# Reading an Interface Built Around a Loop Phenylalanine

The most distinctive feature of this site is a phenylalanine in a target loop, an aromatic ring with an arginine as its immediate neighbour. A greasy surface and a positive charge therefore sit side by side. The target was arginase from Eubacteriales, an enzyme that hydrolyses arginine. The binder was a 72-residue minibinder.

All structures and all outcomes in this document are computational predictions, not measurements. Whether any of these designs really binds is unknown.

Target sequence: MGKQITVFNFDHVYEQERFYKESSYQWIDLTDLTGVNGYLDEASMKEIRERMRQKERTYLNFIDSGNYHYMTYLLMEQIESDFTLVLFDHHTDMMPSRFGNLMSCGCWVKRALDENPYLKQVIIIGVSDSLLDTMEKQYKQRVSLFPQSEIERDDFWREKMIKQIEYPVYISVDKDVFDEEEAKTNWDQGSLTLRQLKLALNEIHNKKAIIGVDVCGESSTASKINDRANADILHMI

Starting binder sequence: DIEKLAEKVDSDDKKELKKAIKAIGKYLVEHHGFSKKIFKQMMEELDSDDVTIEEYKMLLQFLTDIYKQANQ

A model of the two together, with the target as the first chain:
């Protein structure tokens, strides 16, 4: 009955949650890896790819905290035709690759745009207004930003978003996009509601092809609220 | 006293964070095979004006995790 999902357990947070237990789920244990927290070194990246290869690909994946959001970069490597990324996130994740060109939770969108030949378009929804001027000019033709202020102003952003989607859609949800009453993560948060996410996902589903979904955003001190949010998102998919 | 330095991940002082990063990174290079070349690049890049306090905190946590496993 339940859809098969994958749970990437980087930092033990999902061990305190239960949302996945009523689904058919795969558990990929990554708690033994060092060189993964916030930044991802080459050896750890190679090991994560190997563990991913040993499992069946699943439509819905849960990624632990936002410190590991670079997992979406690795999941998108499995896509072999042109696609659009729709990213619900309070951040752009387009920071420079720093410190010896390490992959990071802050740079993975930029790296994917530079390196993934099938990623044709990125739409980021719920980004902080303070970050609008931080994007480098060479990405402006492929990246559309729907900032928090636009999301708060009215509901027309959903129709605008749908009209802009040109390819089959991969969806990534960082729960830091949400108001703190919906989820509590270890990063600064926006103001989106779970109801607004549900409406957006339904509209994308009705008008476009969705080829995969992942979810991140956790906090070791907020397992109960995040477990509920994860269950709600799982039921939307 | 690397474990005390690791506790500074919540500091808002870049100088404190950099000092902790340097001490832990140097220890890892000297005792656990961490790349000297990568460590040098990290220390050079930390001085860029646009490196944020969150990037400092993330780097400190990254190195601390490696240290803790190496000394289990």
């Amino acid at each position: 009955m339940g859809k098969q999902i994958t749970v990437f357990n980087f930092d033990h947070v999902y061990e305190q949650e239960r949302f996945y237990k009523e689904s058919s789920y795969q558990w990929i244990d990554l708690t033994d890896l060092t060189g993964v927290n916030g930044y991802l070194d080459e050896a750890s990246m190679k090991e994560i790819r190997e563990r991913m290869r040993q499992k069946e690909r699943t439509y819905l994946n849960f990624i632990d905290s936002g410190n590991y959001h670079y997992m979406t970069y690795l999941l998108m490597e499995q896509i072999e035709s042109d696609f659009t990324l729709v990213l619900f996130d309070h951040h752009t994740d387009m920071m420079p690759s720093r410190f010896g060109n390490l992959m990071s939770c802050g740079c993975w969108v930029k790296r994917a745009l530079d390196e993934n030949p099938y990623l044709k378009q990125v739409i980021i929804i719920g980004v902080s207004d303070s970050l609008l001027d931080t994007m480098e000019k060479q990405y402006k033709q492929r990246v559309s930003l729907f900032p928090q202020s636009e999301i708060e102003r009215d509901d027309f952003w959903r129709e605008k978003m749908i009209k802009q989607i040109e390819y089959p859609v991969y969806i990534s949800v960082d729960k830091d996009v949400f108001d703190e009453e919906e989820a509590k993560t270890n990063w600064d948060q926006g103001s989106l509601t779970l109801r607004q996410l549900k409406l957006a996902l339904n509209e994308i589903h009705n008008k476009k092809a969705i080829i995969g979904v992942d979810v991140c955003g956790e906090s070791s001190t907020a397992s109960k609220i995040n477990d509920r949010a994860n269950a709600d998102i799982l039921h939307m998919i | 006293d690397i474990e005390k330095l690791a506790e500074k991940v919540d500091s808002d002082d870049k100088k404190e964070l950099k000092k902790a990063i340097k001490a832990i990174g140097k220890y890892l290079v000297e005792h656990h095979g961490f790349s000297k070349k990568i460590f040098k690049q990290m220390m050079e890049e930390l001085d860029s004006d646009d490196v944020t306090i969150e990037e400092y905190k993330m780097l400190l946590q990254f190195l601390t995790d490696i240290y803790k496993q190496a000394n289990q």

The phenylalanine is target Phe99 and its neighbour is target Arg98. In the starting model, binder Met42, Glu45, Leu46 and Leu59 lay against Phe99, while binder Asp50 and Glu55 formed salt bridges with Arg98. Farther along helix 4 of the binder, Met58 and Phe62 covered a patch around target Tyr39, Asp65 hydrogen-bonded to target Asn37, and Gln69 reached target Thr34. Each variant below was compared with the working design, meaning the best design up to that point.

## 1. Asp50Glu + Met58His

Per the model, Asp50Glu + Met58His probably impaired recognition of the target, so the working design stayed as it was. Binder Asp50, in a loop, had paired with target Arg98 through both a backbone hydrogen bond and a salt bridge; Glu50 kept only the former. On helix 4, Met58 had touched target Gly38, Tyr39, Cys105 and Trp187, but His58 kept only Trp187. A likely reason is that the more polar histidine suited this patch less well.

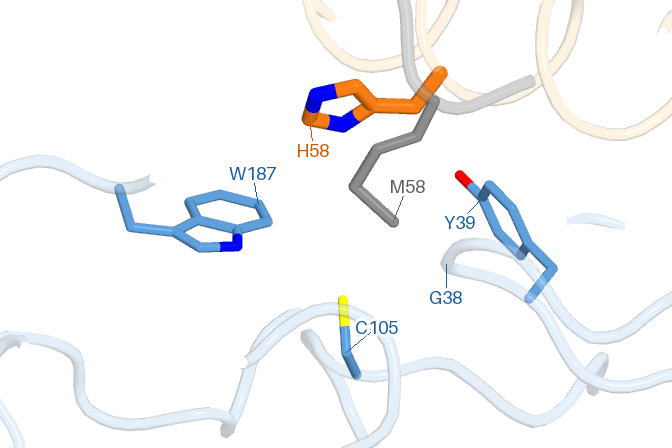
Close-up of Met58His, with the old side chain in gray, the new one in orange and target residues Gly38, Tyr39, Cys105 and Trp187 in blue. Throughout, dashed lines are the polar contacts of just the one model drawn; the text goes by what most predictions agree on, which may be fewer bonds.

## 2. Glu55Val + Asp65Asn

Put simply, Glu55Val + Asp65Asn was predicted to make this binder stick to the target much less tightly, and it was set aside. Both positions are on helix 4. Glu55 had held target Arg98 by a salt bridge, and Asp65 had hydrogen-bonded to target Asn37. The model settled on no reliable placement for the variant, so its new contacts cannot be read. Valine has no charge to offer Arg98, which may explain part of the loss.

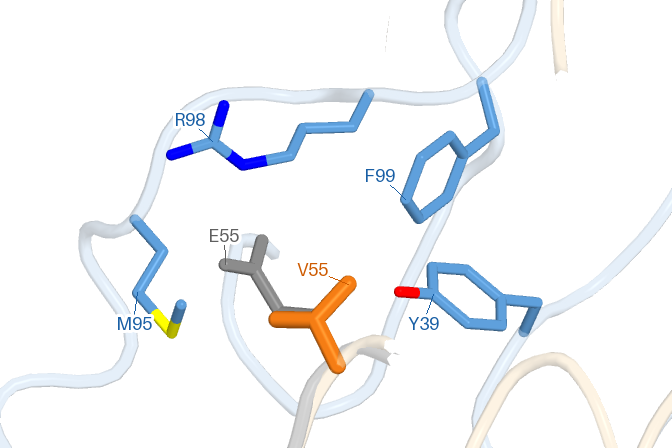
Close-up of Glu55Val, the variant laid onto the earlier design's pose, near target Tyr39, Met95, Arg98 and Phe99.

## 3. Glu45Lys + Leu59Glu

Introducing Glu45Lys + Leu59Glu into the binder lowered its predicted affinity for the target; the working design was unchanged. On helix 3, the Glu45 side chain had hydrogen-bonded to the backbone of target Phe99. Lys45 lost that bond and lay against Arg98 and Phe99. On helix 4, Leu59 had packed against target Tyr39 and Phe99; Glu59 hydrogen-bonded to Tyr39 and still touched Phe99. The binder also sat differently. Placing a positive lysine beside positive Arg98 was probably unfavourable.

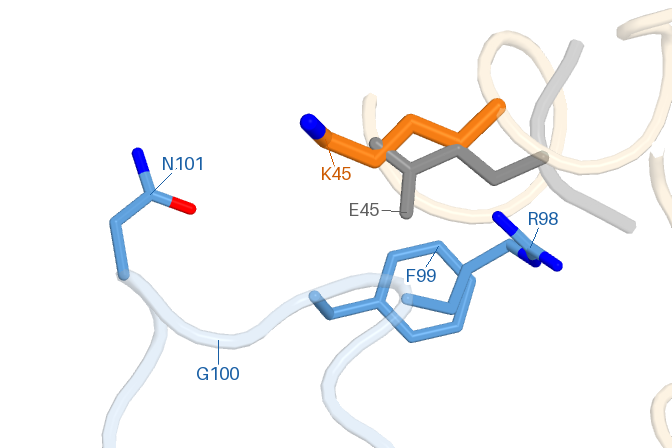
Close-up of Glu45Lys, with target Arg98, Phe99, Gly100 and Asn101.

## 4. Asp50Glu + Glu54Ser

Per the model, Asp50Glu + Glu54Ser probably left recognition of the target intact, and with no gain to keep, the working design stood. Glu50 again kept the backbone hydrogen bond to target Arg98 without the salt bridge. Glu54, on helix 4, had only grazed target Trp187, and Ser54 made no lasting contact. Perhaps the remaining negative charge of Glu55 near Arg98 helped the design tolerate the change.

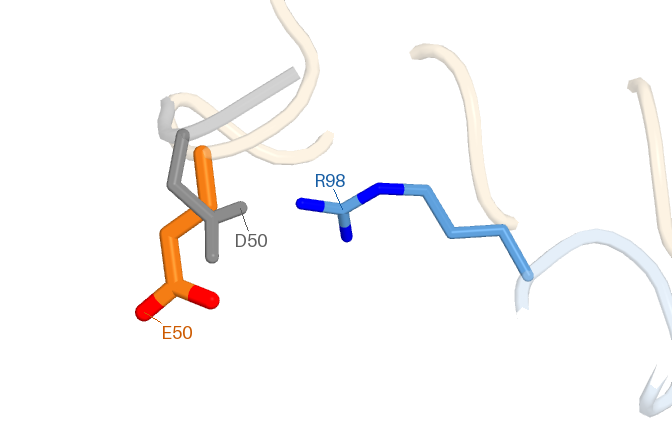
Close-up of Asp50Glu, with target Arg98.

## 5. Met42Val + Val51Ile

Put simply, Met42Val + Val51Ile was predicted to make this binder stick to the target more tightly, and the pair was carried into the working design. On helix 3, Val42 still packed against target Phe99, as Met42 had. In the loop, Val51 had touched only target Arg98, while the larger Ile51 reached Phe99 too. Gln41 gained contact with Phe99 and Leu46 lost it. The extra greasy surface of isoleucine may have helped, though the two mutations were not tested apart.

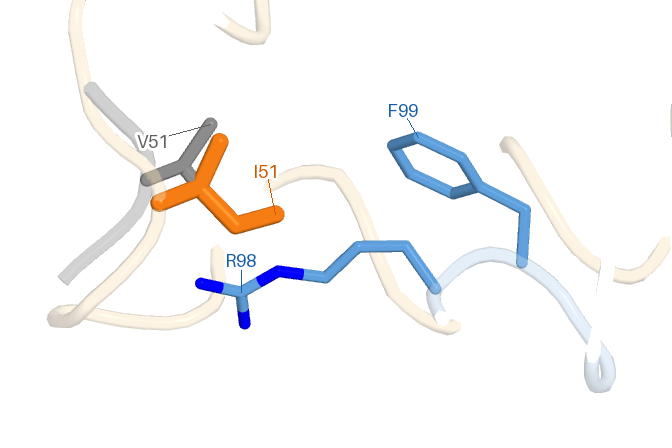
Close-up of Val51Ile, with target Arg98 and Phe99.

## 6. Ile38Met + Glu55Met

Introducing Ile38Met + Glu55Met into the binder greatly lowered its predicted affinity for the target, so neither mutation was kept. Ile38, on helix 3, had brushed target Asp41 and Leu102; Met38 brushed Phe99 instead. On helix 4, Met55 still lay against target Arg98, but the salt bridge made by Glu55 was gone. Asp50 also lost its backbone hydrogen bond to Arg98, and Gln41 lost its contacts with Phe99 and Gly100. Losing a negative charge opposite Arg98 was a plausible cost.

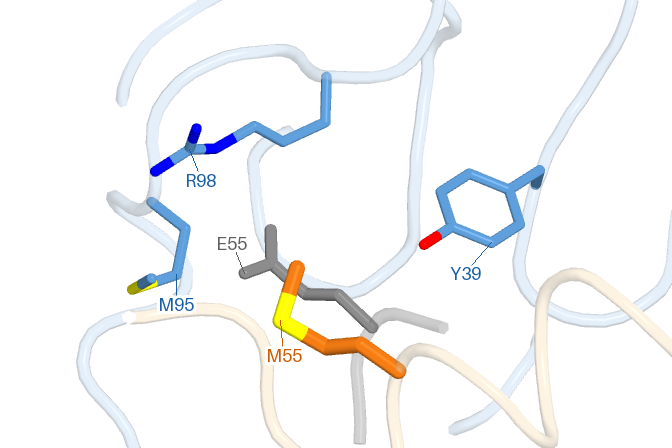
Close-up of Glu55Met, with target Tyr39, Met95 and Arg98.

## 7. Ile51Tyr + Glu55Trp

Per the model, Ile51Tyr + Glu55Trp probably impaired recognition of the target severely, and the working design remained in place. Ile51 had rested on target Arg98 and Phe99, and Glu55 had formed its salt bridge with Arg98. No dependable arrangement emerged for the variant, so the fate of these contacts is unknown. Tryptophan is uncharged, so it could not replace the charge pairing of Glu55, a likely part of the loss.

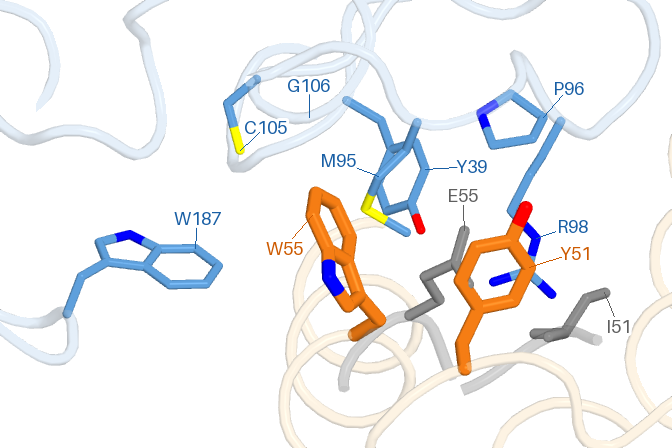
Close-up of Glu55Trp and Ile51Tyr, with target residues including Tyr39, Met95, Arg98 and Trp187.

## 8. Asp50Phe + Phe62Met

Put simply, Asp50Phe + Phe62Met was predicted to make this binder stick to the target far less tightly, and it went no further. Asp50 had contributed a backbone hydrogen bond and a salt bridge to target Arg98. Phe62, on helix 4, had packed against target Gly35 and Tyr39. The model could not place the variant with any certainty. Phenylalanine at 50 removed a negative charge facing Arg98, while methionine at 62 removed an aromatic ring; either could have contributed.

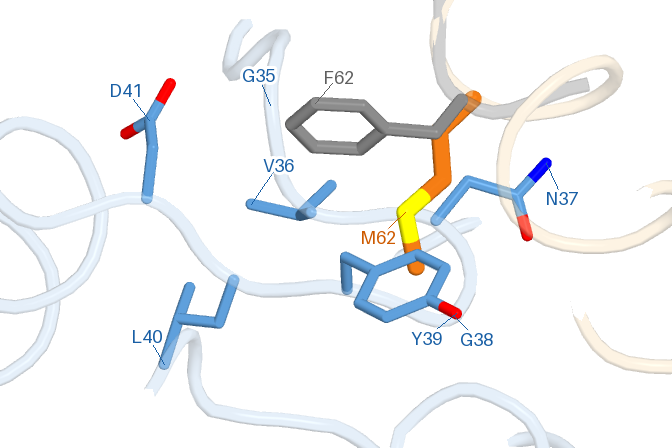
Close-up of Phe62Met, the variant laid onto the earlier design's pose, near target Gly35, Asn37, Gly38, Tyr39 and Asp41.

## 9. Ile38Arg + Phe62Asp

Introducing Ile38Arg + Phe62Asp into the binder sharply lowered its predicted affinity for the target, leaving the working design untouched. Ile38 had made only slight contact with target Asp41 and Leu102, whereas Phe62 had lain against Gly35 and Tyr39. Again there was no trustworthy interface to inspect. The small, charged aspartate was probably a poor substitute for a large greasy ring, but the pairing leaves the share of each mutation open.

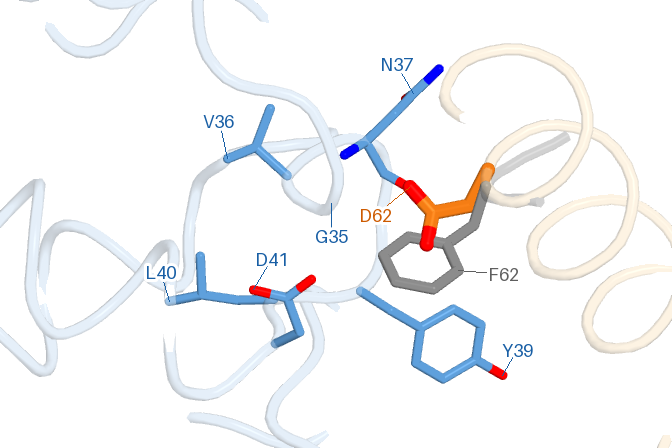
Close-up of Phe62Asp, the variant laid onto the earlier design's pose, near target Gly35, Asn37, Tyr39 and Asp41.

## 10. Val42Ile + Gln69Tyr

Per the model, Val42Ile + Gln69Tyr probably impaired recognition of the target, and the working design kept Val42 and Gln69. Ile42 packed against target Phe99 just as Val42 had. Near the end of helix 4, the Gln69 side chain had hydrogen-bonded to the backbone of target Asp32 and touched Thr34; Tyr69 kept only the Thr34 contact. The lost hydrogen bond may have mattered.

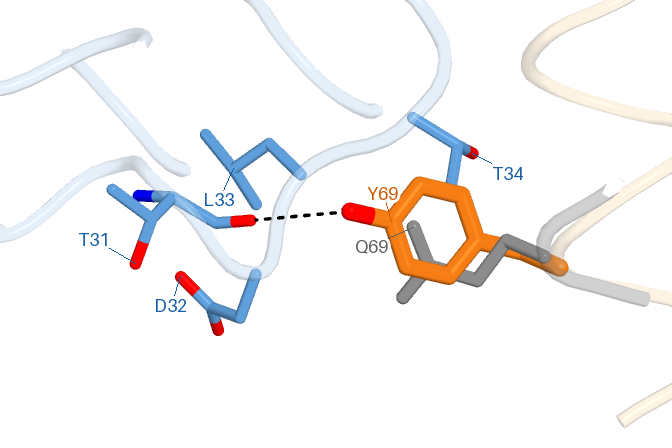
Close-up of Gln69Tyr, with target Thr31, Asp32, Leu33 and Thr34.

## 11. Ile51Trp + Phe62Tyr

Put simply, Ile51Trp + Phe62Tyr was predicted to make this binder stick to the target much less tightly, so it was not adopted. Trp51 still touched target Arg98 and Phe99, and Tyr62 still touched Gly35 and Tyr39. The losses lay nearby: Gln41 left target Gly100, Glu45 lost its hydrogen bond to the Gly100 backbone, and Asp50 lost its backbone hydrogen bond to Arg98. The bulk of tryptophan may have disturbed these neighbours.

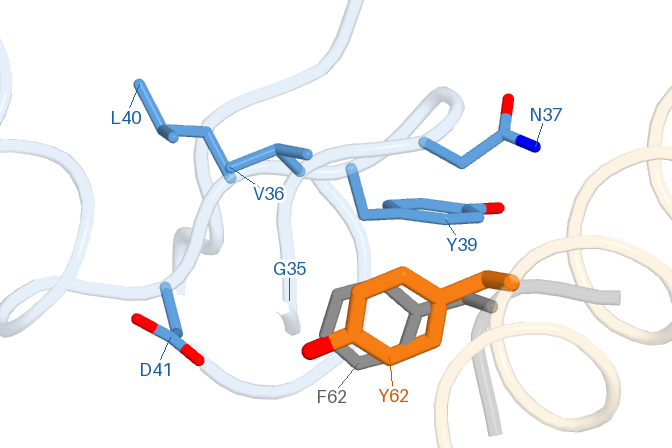
Close-up of Phe62Tyr, with target Gly35, Asn37, Tyr39 and Asp41.

## 12. Glu45Trp + Asp50Trp

Introducing Glu45Trp + Asp50Trp into the binder strongly lowered its predicted affinity for the target, and the working design carried on unchanged. The Glu45 side chain had hydrogen-bonded to the backbone of target Phe99 and Gly100 while packing against Phe99. Asp50 had held Arg98. The variant's position was too uncertain to show what replaced those contacts. Two negative charges near Arg98 were lost at once, a likely penalty.

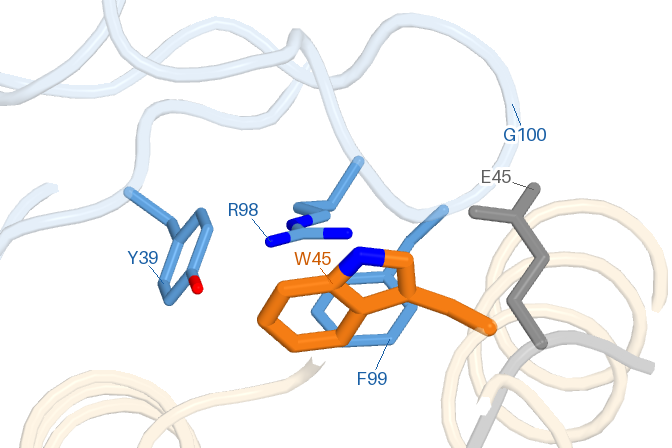
Close-up of Glu45Trp, the variant laid onto the earlier design's pose, near target Tyr39, Arg98, Phe99 and Gly100.

## 13. Leu59Phe + Asp65Thr

Per the model, Leu59Phe + Asp65Thr probably enhanced recognition of the target, and both mutations entered the working design. Phe59 packed against target Tyr39 and Phe99, as Leu59 had. Thr65 kept the hydrogen bond to target Asn37 and also packed against it. Nearby, binder Tyr56 gained contact with Phe99 and Phe62 gained Leu102, while Gln41 lost Phe99. An aromatic ring at 59 plausibly suited the target's two aromatic residues, but the credit cannot be divided between the mutations.

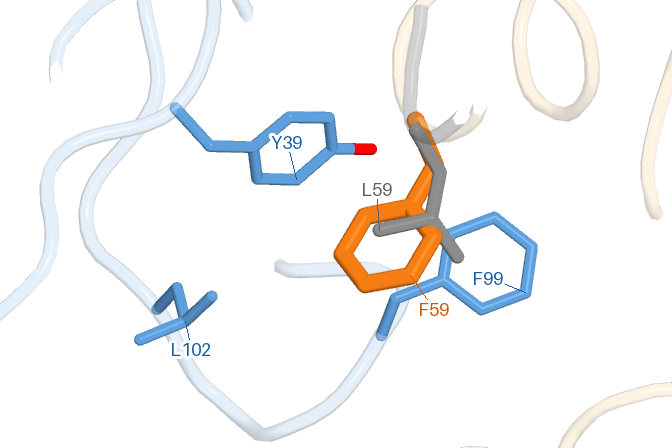
Close-up of Leu59Phe, with target Tyr39, Phe99 and Leu102.

## 14. Lys26Gln + Glu45Asp

Put simply, Lys26Gln + Glu45Asp was predicted to make this binder stick to the target just as before, so the working design was retained. Residue 26, on helix 2, made no lasting contact in either form. Asp45 kept both the packing against target Phe99 and the side-chain hydrogen bond to the Gly100 backbone, although Ile51 lost its contact with Arg98. Aspartate is shorter but carries the same charge, which probably explains the tolerance.

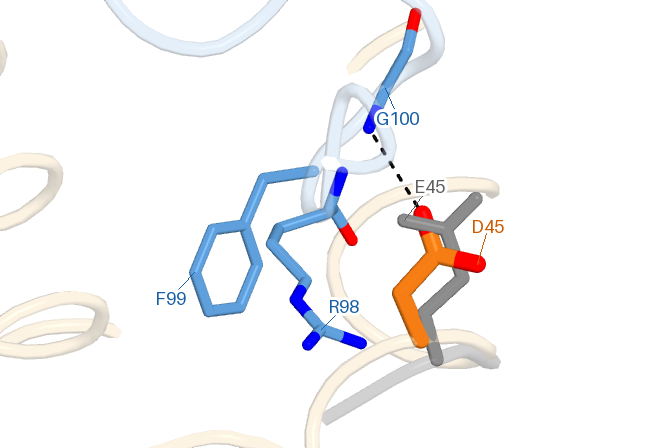
Close-up of Glu45Asp, with target Arg98, Phe99 and Gly100.

## 15. Ile51Glu + Met58Trp

Introducing Ile51Glu + Met58Trp into the binder greatly lowered its predicted affinity for the target, and the pair was dropped. Glu51 held none of Ile51's contacts with target Arg98 and Phe99. Trp58 left Gly38, Tyr39, Cys105 and Trp187 for Met95 and Gly106 as the binder shifted. Ile38 and Gln41 found new contacts, but Glu45 lost its hydrogen bond to the Gly100 backbone. Tryptophan was probably too large to sit where Met58 had been.

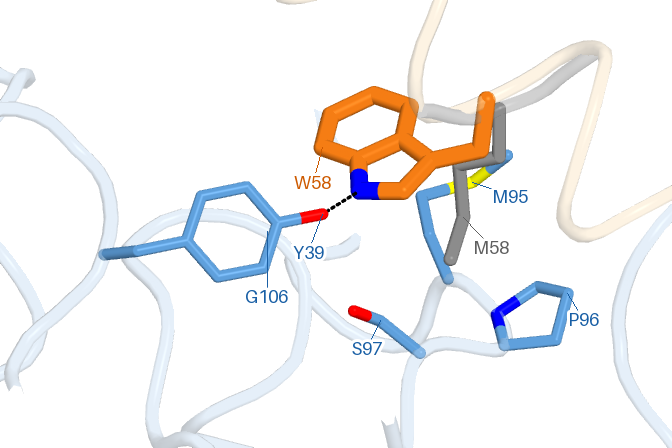
Close-up of Met58Trp, the old binder laid onto the new pose, with target Tyr39, Met95, Pro96, Ser97 and Gly106.

## 16. Asp50Asn + Phe59Tyr

Per the model, Asp50Asn + Phe59Tyr probably impaired recognition of the target, and the working design held. Asn50, without a charge, only skimmed target Arg98, where Asp50 had made a salt bridge. Tyr59 left Tyr39 and Phe99 and packed against Met95 in a different overall pose. The lost charge at 50 probably weakened the hold on Arg98, though the share of each mutation is unknown.

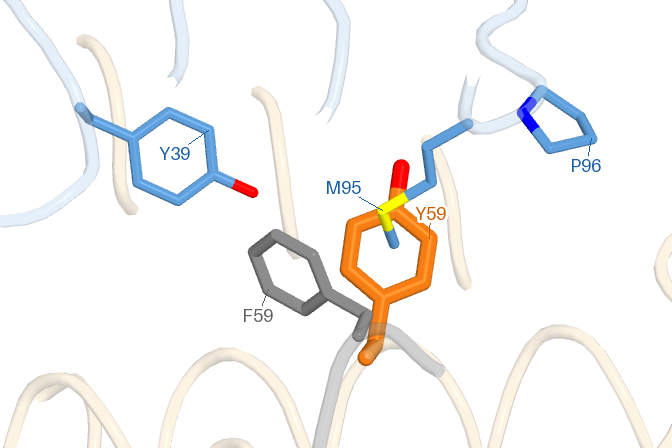
Close-up of Phe59Tyr, the old binder laid onto the new pose, with target Tyr39, Met95 and Pro96.

## 17. Met58Leu + Gln69Tyr

Put simply, Met58Leu + Gln69Tyr was predicted to make this binder stick to the target far less tightly, and the working design was not replaced. Leu58 gave up Met58's four contacts and touched only target Pro96. Tyr69 left Thr34, hydrogen-bonded to Asp11 and packed against Asp11, Ser65 and Asn186. The binder had moved to another pose; the contacts do not show which mutation drove the move.

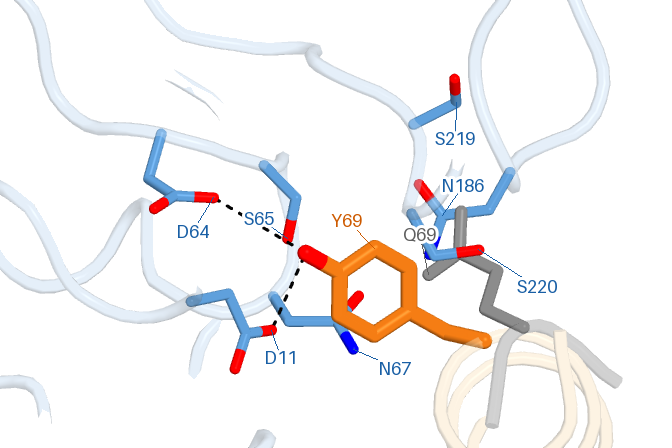
Close-up of Gln69Tyr, the old binder laid onto the new pose, with target Asp11, Ser65, Asn186 and neighbouring residues.

## The final design

The best design overall was the one reached with Leu59Phe + Asp65Thr, built on Met42Val + Val51Ile. It was predicted to bind far better than the starting binder, and the model was confident in its interface.

Final binder sequence: DIEKLAEKVDSDDKKELKKAIKAIGKYLVEHHGFSKKIFKQVMEELDSDDITIEEYKMFLQFLTTIYKQANQ

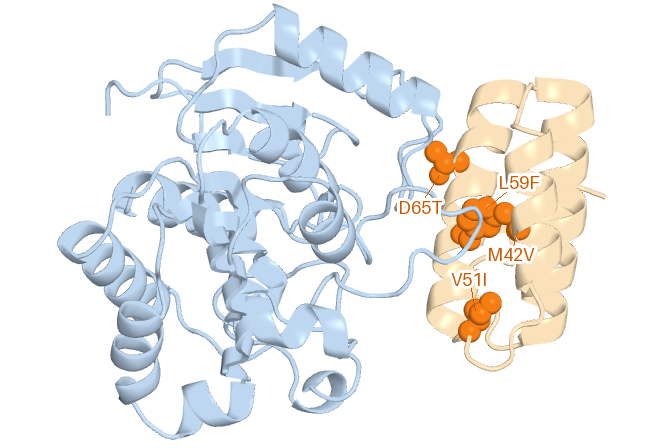
The whole final complex, target in pale blue and binder in pale orange, with side chains that differ from the start shown as orange spheres.

## What this target wants from a binder

The predictions favoured a greasy cover over target Phe99, with negative charge close by for Arg98. Binder Val42, Ile51 and Phe59 supplied much of that cover. At 51, a mid-sized greasy side chain was favoured; tyrosine, tryptophan and glutamate all appeared in much weaker pairs. At 59, phenylalanine appeared in a better pair, while glutamate and tyrosine appeared in worse ones.

For Arg98, glutamate at 55 had the most consistent support: valine, methionine and tryptophan each came with a large predicted loss, though always beside another mutation. An acid also looked sensible at 50, where glutamate was tolerated in one pair but not in another, and at 45, where aspartate was tolerated.

Around target Tyr39, the predictions favoured keeping Met58 and Phe62, since every replacement tried at either position belonged to a weaker pair. Thr65 suited Asn37, and Gln69 looked safer than tyrosine near Thr34.

The changes to avoid, then, were removing acids facing Arg98, placing polar or charged groups in the greasy patches, and forcing bulky rings into positions 51 and 58. Because the mutations always came in pairs, these remain predicted tendencies, best tested one mutation at a time.